Q: The target is FerE from Gammaproteobacteria: MTVYKISLINCMEQTDIECSDDEYIIDAAEKAGVELPYSCRAGACSTCVCLAISGTYDNSDQSFLDDEQISKGYLLACTAYPTSDVTMYTHLEKNLY

The starting binder is an antibody Fv, numbered sequentially along each chain: VH: QVQLQESGPGLVKPSETLSLTCTVSGFTDDLDVIHWVRQAPGKGLEWLGVILSDGSVVYNTPFTSRLTISVDTSKNQFSLKLSSVTAADTAVYYCARFLIRVYYHWGQGTLVTVSS VL: EIVLTQSPDFQSVTPKEKVTITCRASQSISNLLHWYQQKPDQSPKLLIKHASTLLSGIPSRFSGSGSGTDFTLTINSLEAEDAATYYCQQDYGIPTTFGQGTKLEIK

A model of the two together, with the target as the first chain:
Amino acid sequence: MTVYKISLINCMEQTDIECSDDEYIIDAAEKAGVELPYSCRAGACSTCVCLAISGTYDNSDQSFLDDEQISKGYLLACTAYPTSDVTMYTHLEKNLY
Amino acid sequence: QVQLQESGPGLVKPSETLSLTCTVSGFTDDLDVIHWVRQAPGKGLEWLGVILSDGSVVYNTPFTSRLTISVDTSKNQFSLKLSSVTAADTAVYYCARFLIRVYYHWGQGTLVTVSS
Amino acid sequence: EIVLTQSPDFQSVTPKEKVTITCRASQSISNLLHWYQQKPDQSPKLLIKHASTLLSGIPSRFSGSGSGTDFTLTINSLEAEDAATYYCQQDYGIPTTFGQGTKLEIK
């Protein structure tokens, strides 16, 4: 188990949290008192969508984003594990459409 | 094809504010991610920061006190302001559109010289 | 900050020869290493993303390899138009950083 730093950017505010490589990012955010949007929490909707600008993560549990969105750096925080430190924009569901 | 064009004054006096605009044309997505990168003459590339078209921004740490990056979505324009400039800020300034997690589209660059 | 060190800084080469440029990262960056070409007075042009994926429209004489800390850009039969400065770039960490560049000239 490796613990990574996840930098969450919502508009002008940056918040750093710790997230282990076997823990979903949304669960780590909740532990840190950071509220991220969600609905299904099962990777089947876009409510928890984030956009990564650095780092790596395991996105394999999600079932909503298509290959093009994944290649652009979109991930679902409710089903993504970090595999490095990650910097990402949050609260992006409205921008996806 | 998406095109980016930087514009602004080519000469700025020391201690003043450098101000640049990047105009993006040929939209292909609803959300643009724009990076600013500079290159001092004869030197390599230095990342300054990134902005989403919703105004969310991340700055490179050395620049956080002097750098402002912003967007006017009605004009598809992204702006960069760097305050308190010195000769070390002389560079070609580029804007680049982030696509597929790489810098896919670059502007032509604009040289800004900081000199008395 | 992740430092990328390119080698060599400069190389004068004969057309049709094979050219190899290396990029070494100060820590593992997985395959998140990209190669750019920059000709004088021009903006950088992306050649290869994710260590080895050749972009559409880029000649097949260009190839990339590597993972982790050691990466290589290869030009398998140098053309005169390939005289340029080449940069590696990583987006594994913030700040994103570039190598110092490798300048290729034609003999």

Where do they meet?

A: The VH loops cover target Ile9, Cys11, Tyr89, Asn95 and the stretch around Lys72, while VL lies along target Ile53 to Thr56, Ser84 and Thr87. Every structure and outcome here is computed, not measured in an assay.

Q: Taking the start as the running best, is VH Val50→Met/Arg101→Tyr a gain, loss, or wash?

A: A large predicted loss. VH Val50 grazes target Ile53 and Tyr89, while VH Arg101 hydrogen-bonds to the target's Gly55 backbone and rests against Lys72 and Gly73. The mutant cannot be placed reliably, and neither swap can be singled out.

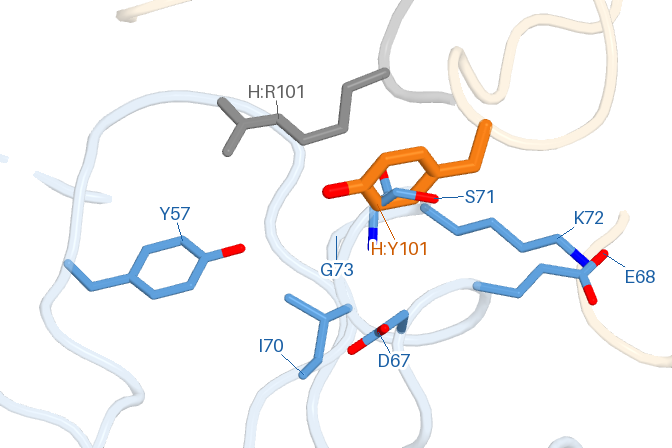
VH Arg101→Tyr overlaid on the earlier pose, with the old side chain gray, the new one orange, and target residues including Lys72 and Gly73 blue. Dashes in these pictures mark polar contacts in a single prediction; the description keeps to bonds found in a majority of the models.

Q: Up, down, or flat: binding after VH Val58→Tyr?

A: Down, as modelled. This CDR-H2 valine sits against target Ile9. An aromatic ring may be too bulky there, though the mutant's pose is uncertain.

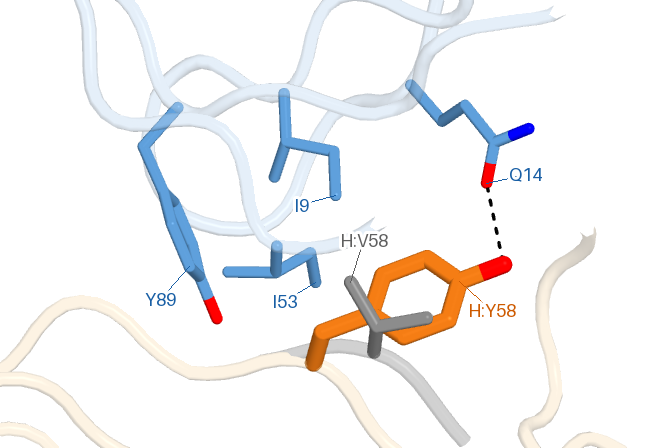
VH Val58→Tyr near target Ile9 and Tyr89.

Q: Does VH Val58→Leu retain less affinity than the running best?

A: No, predicted affinity is about the same, so valine stays. Leucine keeps the hydrophobic contact with target Ile9, suggesting that either aliphatic side chain fits.

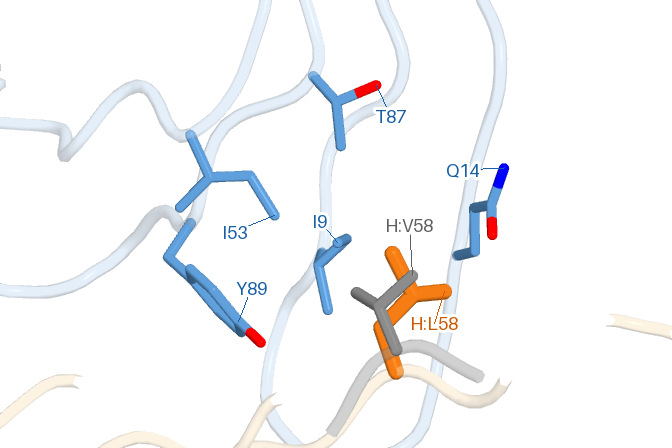
VH Val58→Leu near target Ile9 and Ile53.

Q: Evaluate the effect of VH Leu31→Gly/VL Asp91→Leu on affinity.

A: Predicted affinity falls sharply. VH Leu31 leans on target Asn95, and VL Asp91 bonds backbone to backbone with target Gly55. Glycine removes a packing side chain and leucine might disturb CDR-L3, but no dependable pose shows what happens.

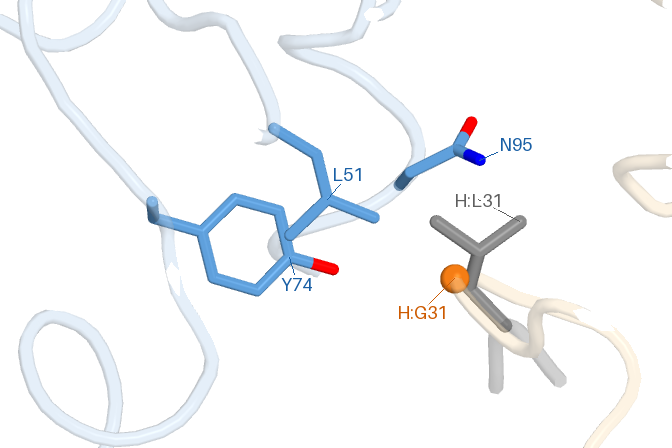
VH Leu31→Gly near target Tyr74 and Asn95.

Q: Quick check on VH Ile51→Tyr/Ser56→Tyr: gain, loss, or wash?

A: A predicted loss. VH Ile51 only brushes target Tyr89, but VH Ser56 nestles against target Cys11 and Tyr89, hydrogen-bonding to both. That spot may need a small residue, although the swaps come together and the new contacts are unclear.

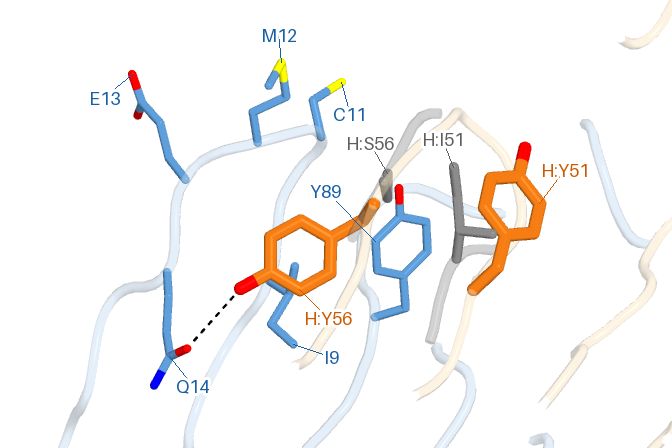
VH Ile51→Tyr/Ser56→Tyr near target Cys11 and Tyr89.

Q: Is binding up, down, or flat after VH Gly55→Glu/Arg101→Leu?

A: Far down in the prediction, with no trustworthy pose. VH Gly55 skims target Met12. Leucine cannot reproduce the arginine's hydrogen bond to the target backbone, but the added glutamate could also contribute.

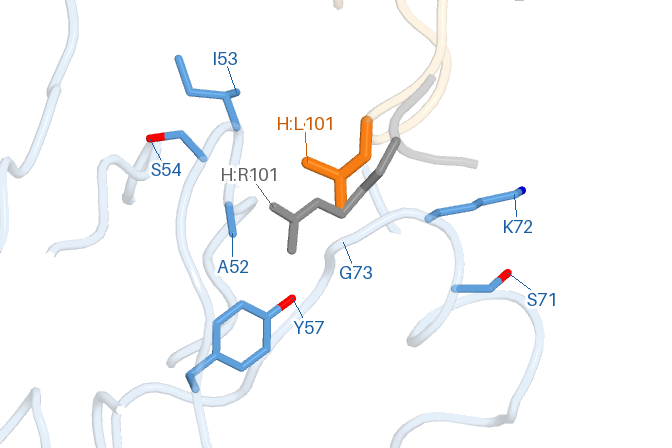
VH Arg101→Leu near target Lys72 and Gly73.

Q: Does VH Asp29→Glu hold less affinity than the running best?

A: No, it is expected to hold about the same. Neither acid makes steady contact with the target from this CDR-H1 position, and aspartate stays.

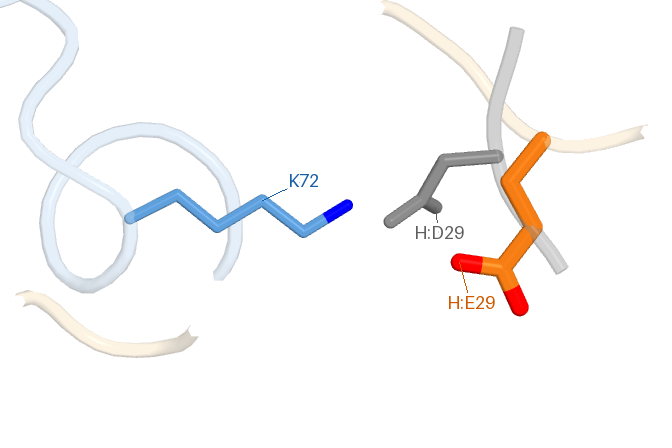
VH Asp29→Glu with target Lys72.

Q: What does VH Ile100→Tyr do to affinity?

A: Predicted affinity rises greatly, making this the running best. In CDR-H3, isoleucine hardly reaches target Ser71 and Lys72. Tyrosine lies against both and against Glu68, to which it also hydrogen-bonds. Its long ring and polar tip seem well suited to this helical surface.

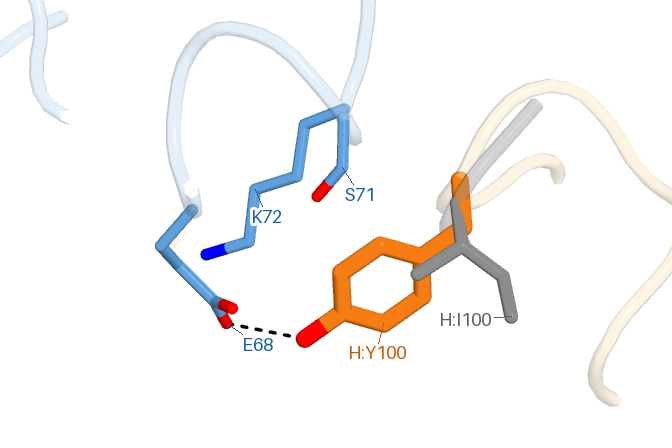
VH Ile100→Tyr near target Glu68, Ser71 and Lys72.

Q: Gain, loss, or wash for VH Val57→Pro/Arg101→Gly?

A: A large computed loss. VH Val57 touches target Met12, and VH Arg101 engages target Ser54, Gly55 and Gly73. Glycine removes that reach and proline may distort CDR-H2, but the mutant's placement is unresolved.

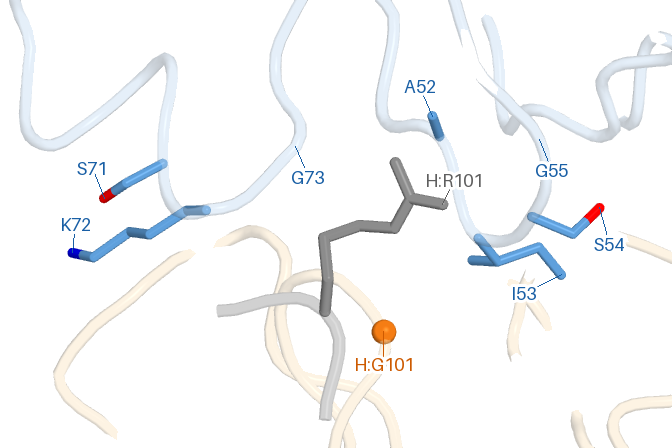
VH Arg101→Gly overlaid on the earlier pose, near target Ser54, Gly55 and Gly73.

Q: Up, down, or flat after VH Asp32→Leu/VL Thr96→Tyr?

A: Predicted binding is up, and both swaps join the running best. VH position 32 has no steady target contact before or after. VL Thr96 has none either, but tyrosine reaches target Ile53 and hydrogen-bonds to its backbone. VH Arg101 also shifts its packing from target Gly73 to Ile53. The tyrosine plausibly fills a gap, though neither swap is tested alone.

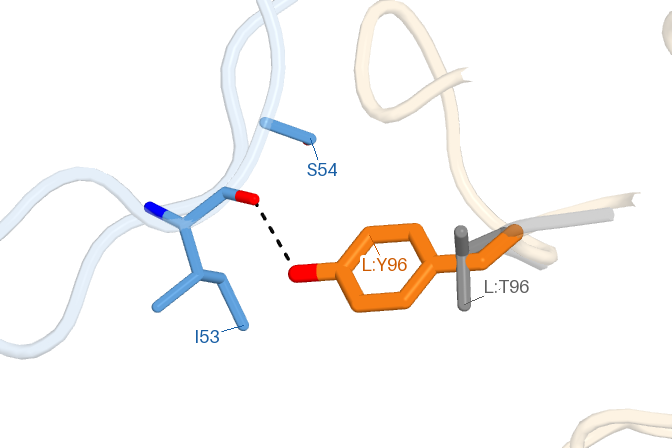
VL Thr96→Tyr near target Ile53 and Ser54.

Q: Does VH Gly55→Ile retain less affinity than the running best?

A: Yes, less is predicted. Glycine lightly touches target Met12, and isoleucine adds only glancing contacts with Cys11, Leu92 and Asn95. Meanwhile, neighboring VH Ser56 loses its backbone hydrogen bond to target Tyr89. Glycine may allow a loop shape that a branched residue resists.

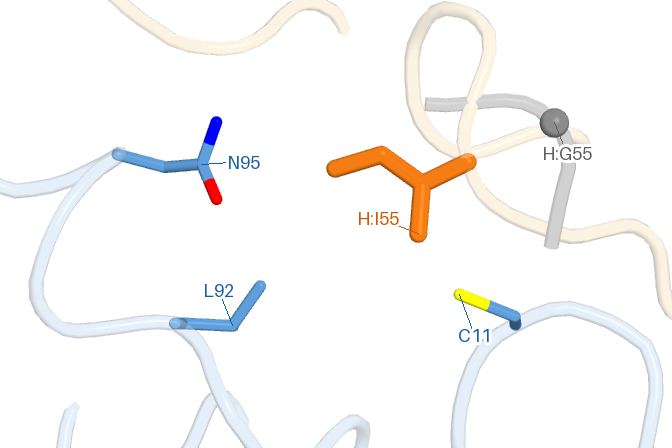
VH Gly55→Ile near target Cys11, Leu92 and Asn95.

Q: Evaluate VH Asp30→Asn.

A: There is no discernible effect on predicted affinity, so aspartate stays. Its salt bridge with target Lys72 gives way to a hydrogen bond with the target's Tyr97 backbone, which may compensate.

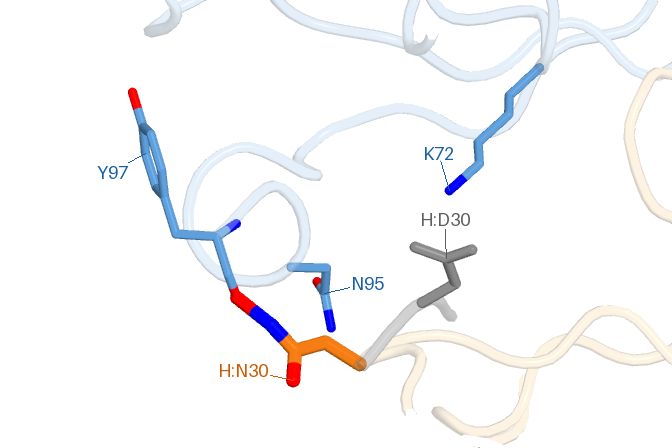
VH Asp30→Asn near target Lys72 and Tyr97.

Q: Is VH Asp30→Phe/Leu31→Gln a gain, loss, or wash?

A: A modelled loss. Phenylalanine trades the salt bridge for packing against target Asn95 and Tyr97. Glutamine hydrogen-bonds to target Asn95 but gives up leucine's contact with target Leu92. The new contacts apparently fail to repay the old, and either swap could be responsible.

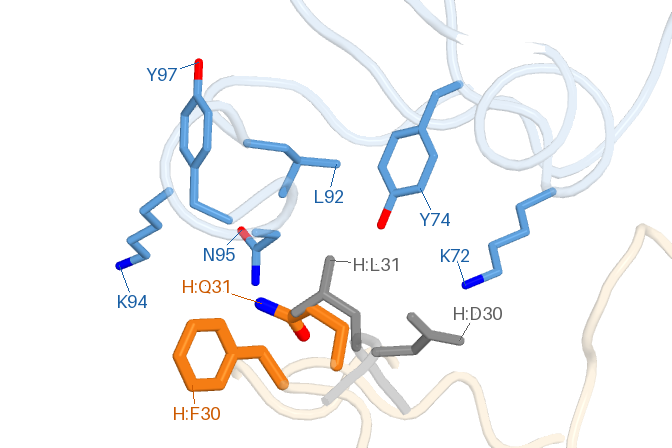
VH Asp30→Phe/Leu31→Gln near target Lys72, Leu92, Asn95 and Tyr97.

Q: Which way does binding go with VH Val58→Leu/Tyr103→Leu?

A: Up, by prediction, and the running best takes both. VH position 58 still meets target Ile9, while VH position 103 has no steady contact either way. VH Arg101 gains a hydrogen bond to target Tyr57 and packs against Gly73 in place of Ile53 and Ser54, and VH Ser56 loses its packing against target Cys11. Since Val58→Leu alone is neutral in an earlier background, an indirect effect of Tyr103→Leu is possible but unproven.

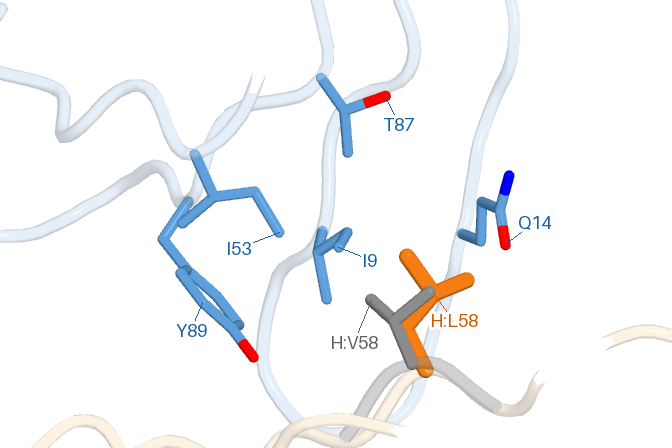
VH Val58→Leu near target Ile9 and Tyr89.

Q: Does VL Tyr92→Leu retain less affinity than the running best?

A: No, computed affinity is about level, and tyrosine stays. Packing moves from target Thr56 and Ser84 to Gly55, while the backbone bond to Gly55 survives. That bond may matter more than the ring.

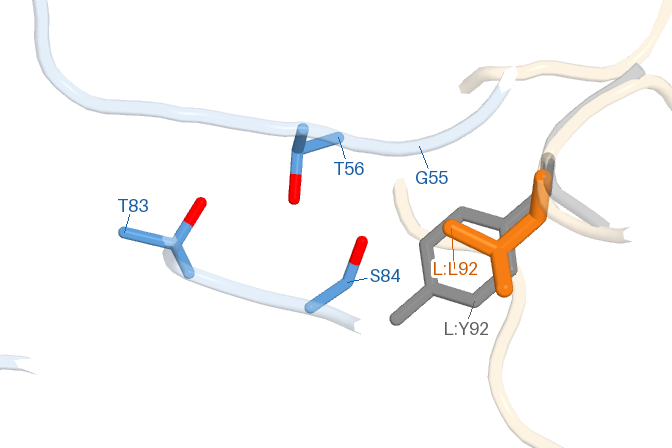
VL Tyr92→Leu near target Gly55, Thr56 and Ser84.

Q: How does VH Leu99→Asn/VL Tyr92→Arg affect affinity?

A: Predicted affinity decreases. Asparagine scarcely meets target Lys72, where leucine presumably rests on the lysine's hydrocarbon stem. Arginine keeps the target Gly55 bond and Ser84 contact but loses Thr56. Either change could carry the cost.

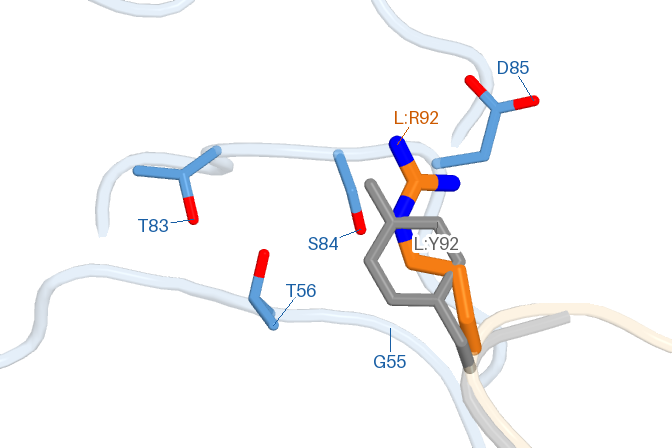
VL Tyr92→Arg near target Gly55, Thr56 and Ser84.

Q: Quick check on VH Arg101→Gly alone: gain, loss, or wash?

A: A predicted loss. Arginine lies against target Ala52, Lys72 and Gly73 and hydrogen-bonds to Tyr57 and the Gly55 backbone, whereas glycine merely grazes Ser71 and Lys72. This isolates the arginine's contribution. Mutants carrying tyrosine or leucine here also suffer, albeit alongside other swaps, so bulk alone probably cannot replace its reach and hydrogen-bond donors.

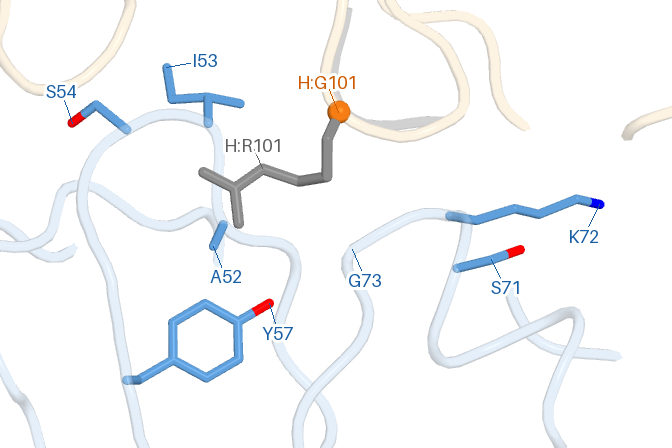
VH Arg101→Gly near target Ala52, Tyr57, Lys72 and Gly73.

Q: Up, down, or flat: binding after VH Tyr100→Asn/VL Ile94→Tyr?

A: Far down, as modelled. Asparagine loses target Glu68 and only skims Ser71 and Lys72, and VH Leu99 also slips off that lysine. In VL, tyrosine loosens the contact isoleucine makes with target Ser54 and Thr87. Both patches deteriorate, so the blame cannot be divided.

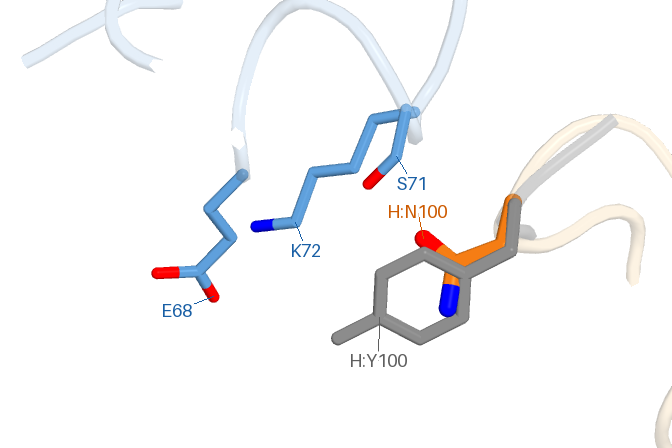
VH Tyr100→Asn near target Glu68, Ser71 and Lys72.

Q: Which design comes out best overall?

A: The one carrying VH Asp32→Leu/Val58→Leu/Ile100→Tyr/Tyr103→Leu and VL Thr96→Tyr, predicted to bind far better than the start, with a confidently modelled interface: VH: QVQLQESGPGLVKPSETLSLTCTVSGFTDDLLVIHWVRQAPGKGLEWLGVILSDGSVLYNTPFTSRLTISVDTSKNQFSLKLSSVTAADTAVYYCARFLYRVLYHWGQGTLVTVSS VL: EIVLTQSPDFQSVTPKEKVTITCRASQSISNLLHWYQQKPDQSPKLLIKHASTLLSGIPSRFSGSGSGTDFTLTINSLEAEDAATYYCQQDYGIPYTFGQGTKLEIK

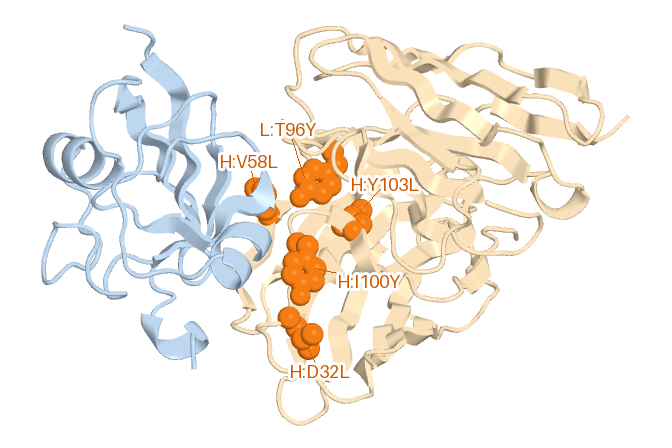
The final complex, with the target pale blue, the binder pale orange, and side chains that differ from the start as orange spheres.

Q: What does this target want from a binder?

A: The predictions most clearly favor long, hydrogen-bonding side chains in CDR-H3: VH Tyr100 against the target's Glu68 helix, and VH Arg101 reaching target Gly55 and Tyr57. With less direct support, they favor VL Tyr96 at target Ile53, and aliphatic packing from VH Leu31, VH Leu99 and VL Ile94. CDR-H2 fares best with glycine at 55, a small serine at 56, and valine or leucine at 58.

There is some latitude for glutamate at VH 29, asparagine at VH 30 and leucine at VL 92. The predictions argue against shortening VH Tyr100 or Arg101, putting a branched residue at VH 55, or placing tyrosine at VH 58. Added size seems to help where it reaches a new partner while leaving neighboring hydrogen bonds intact.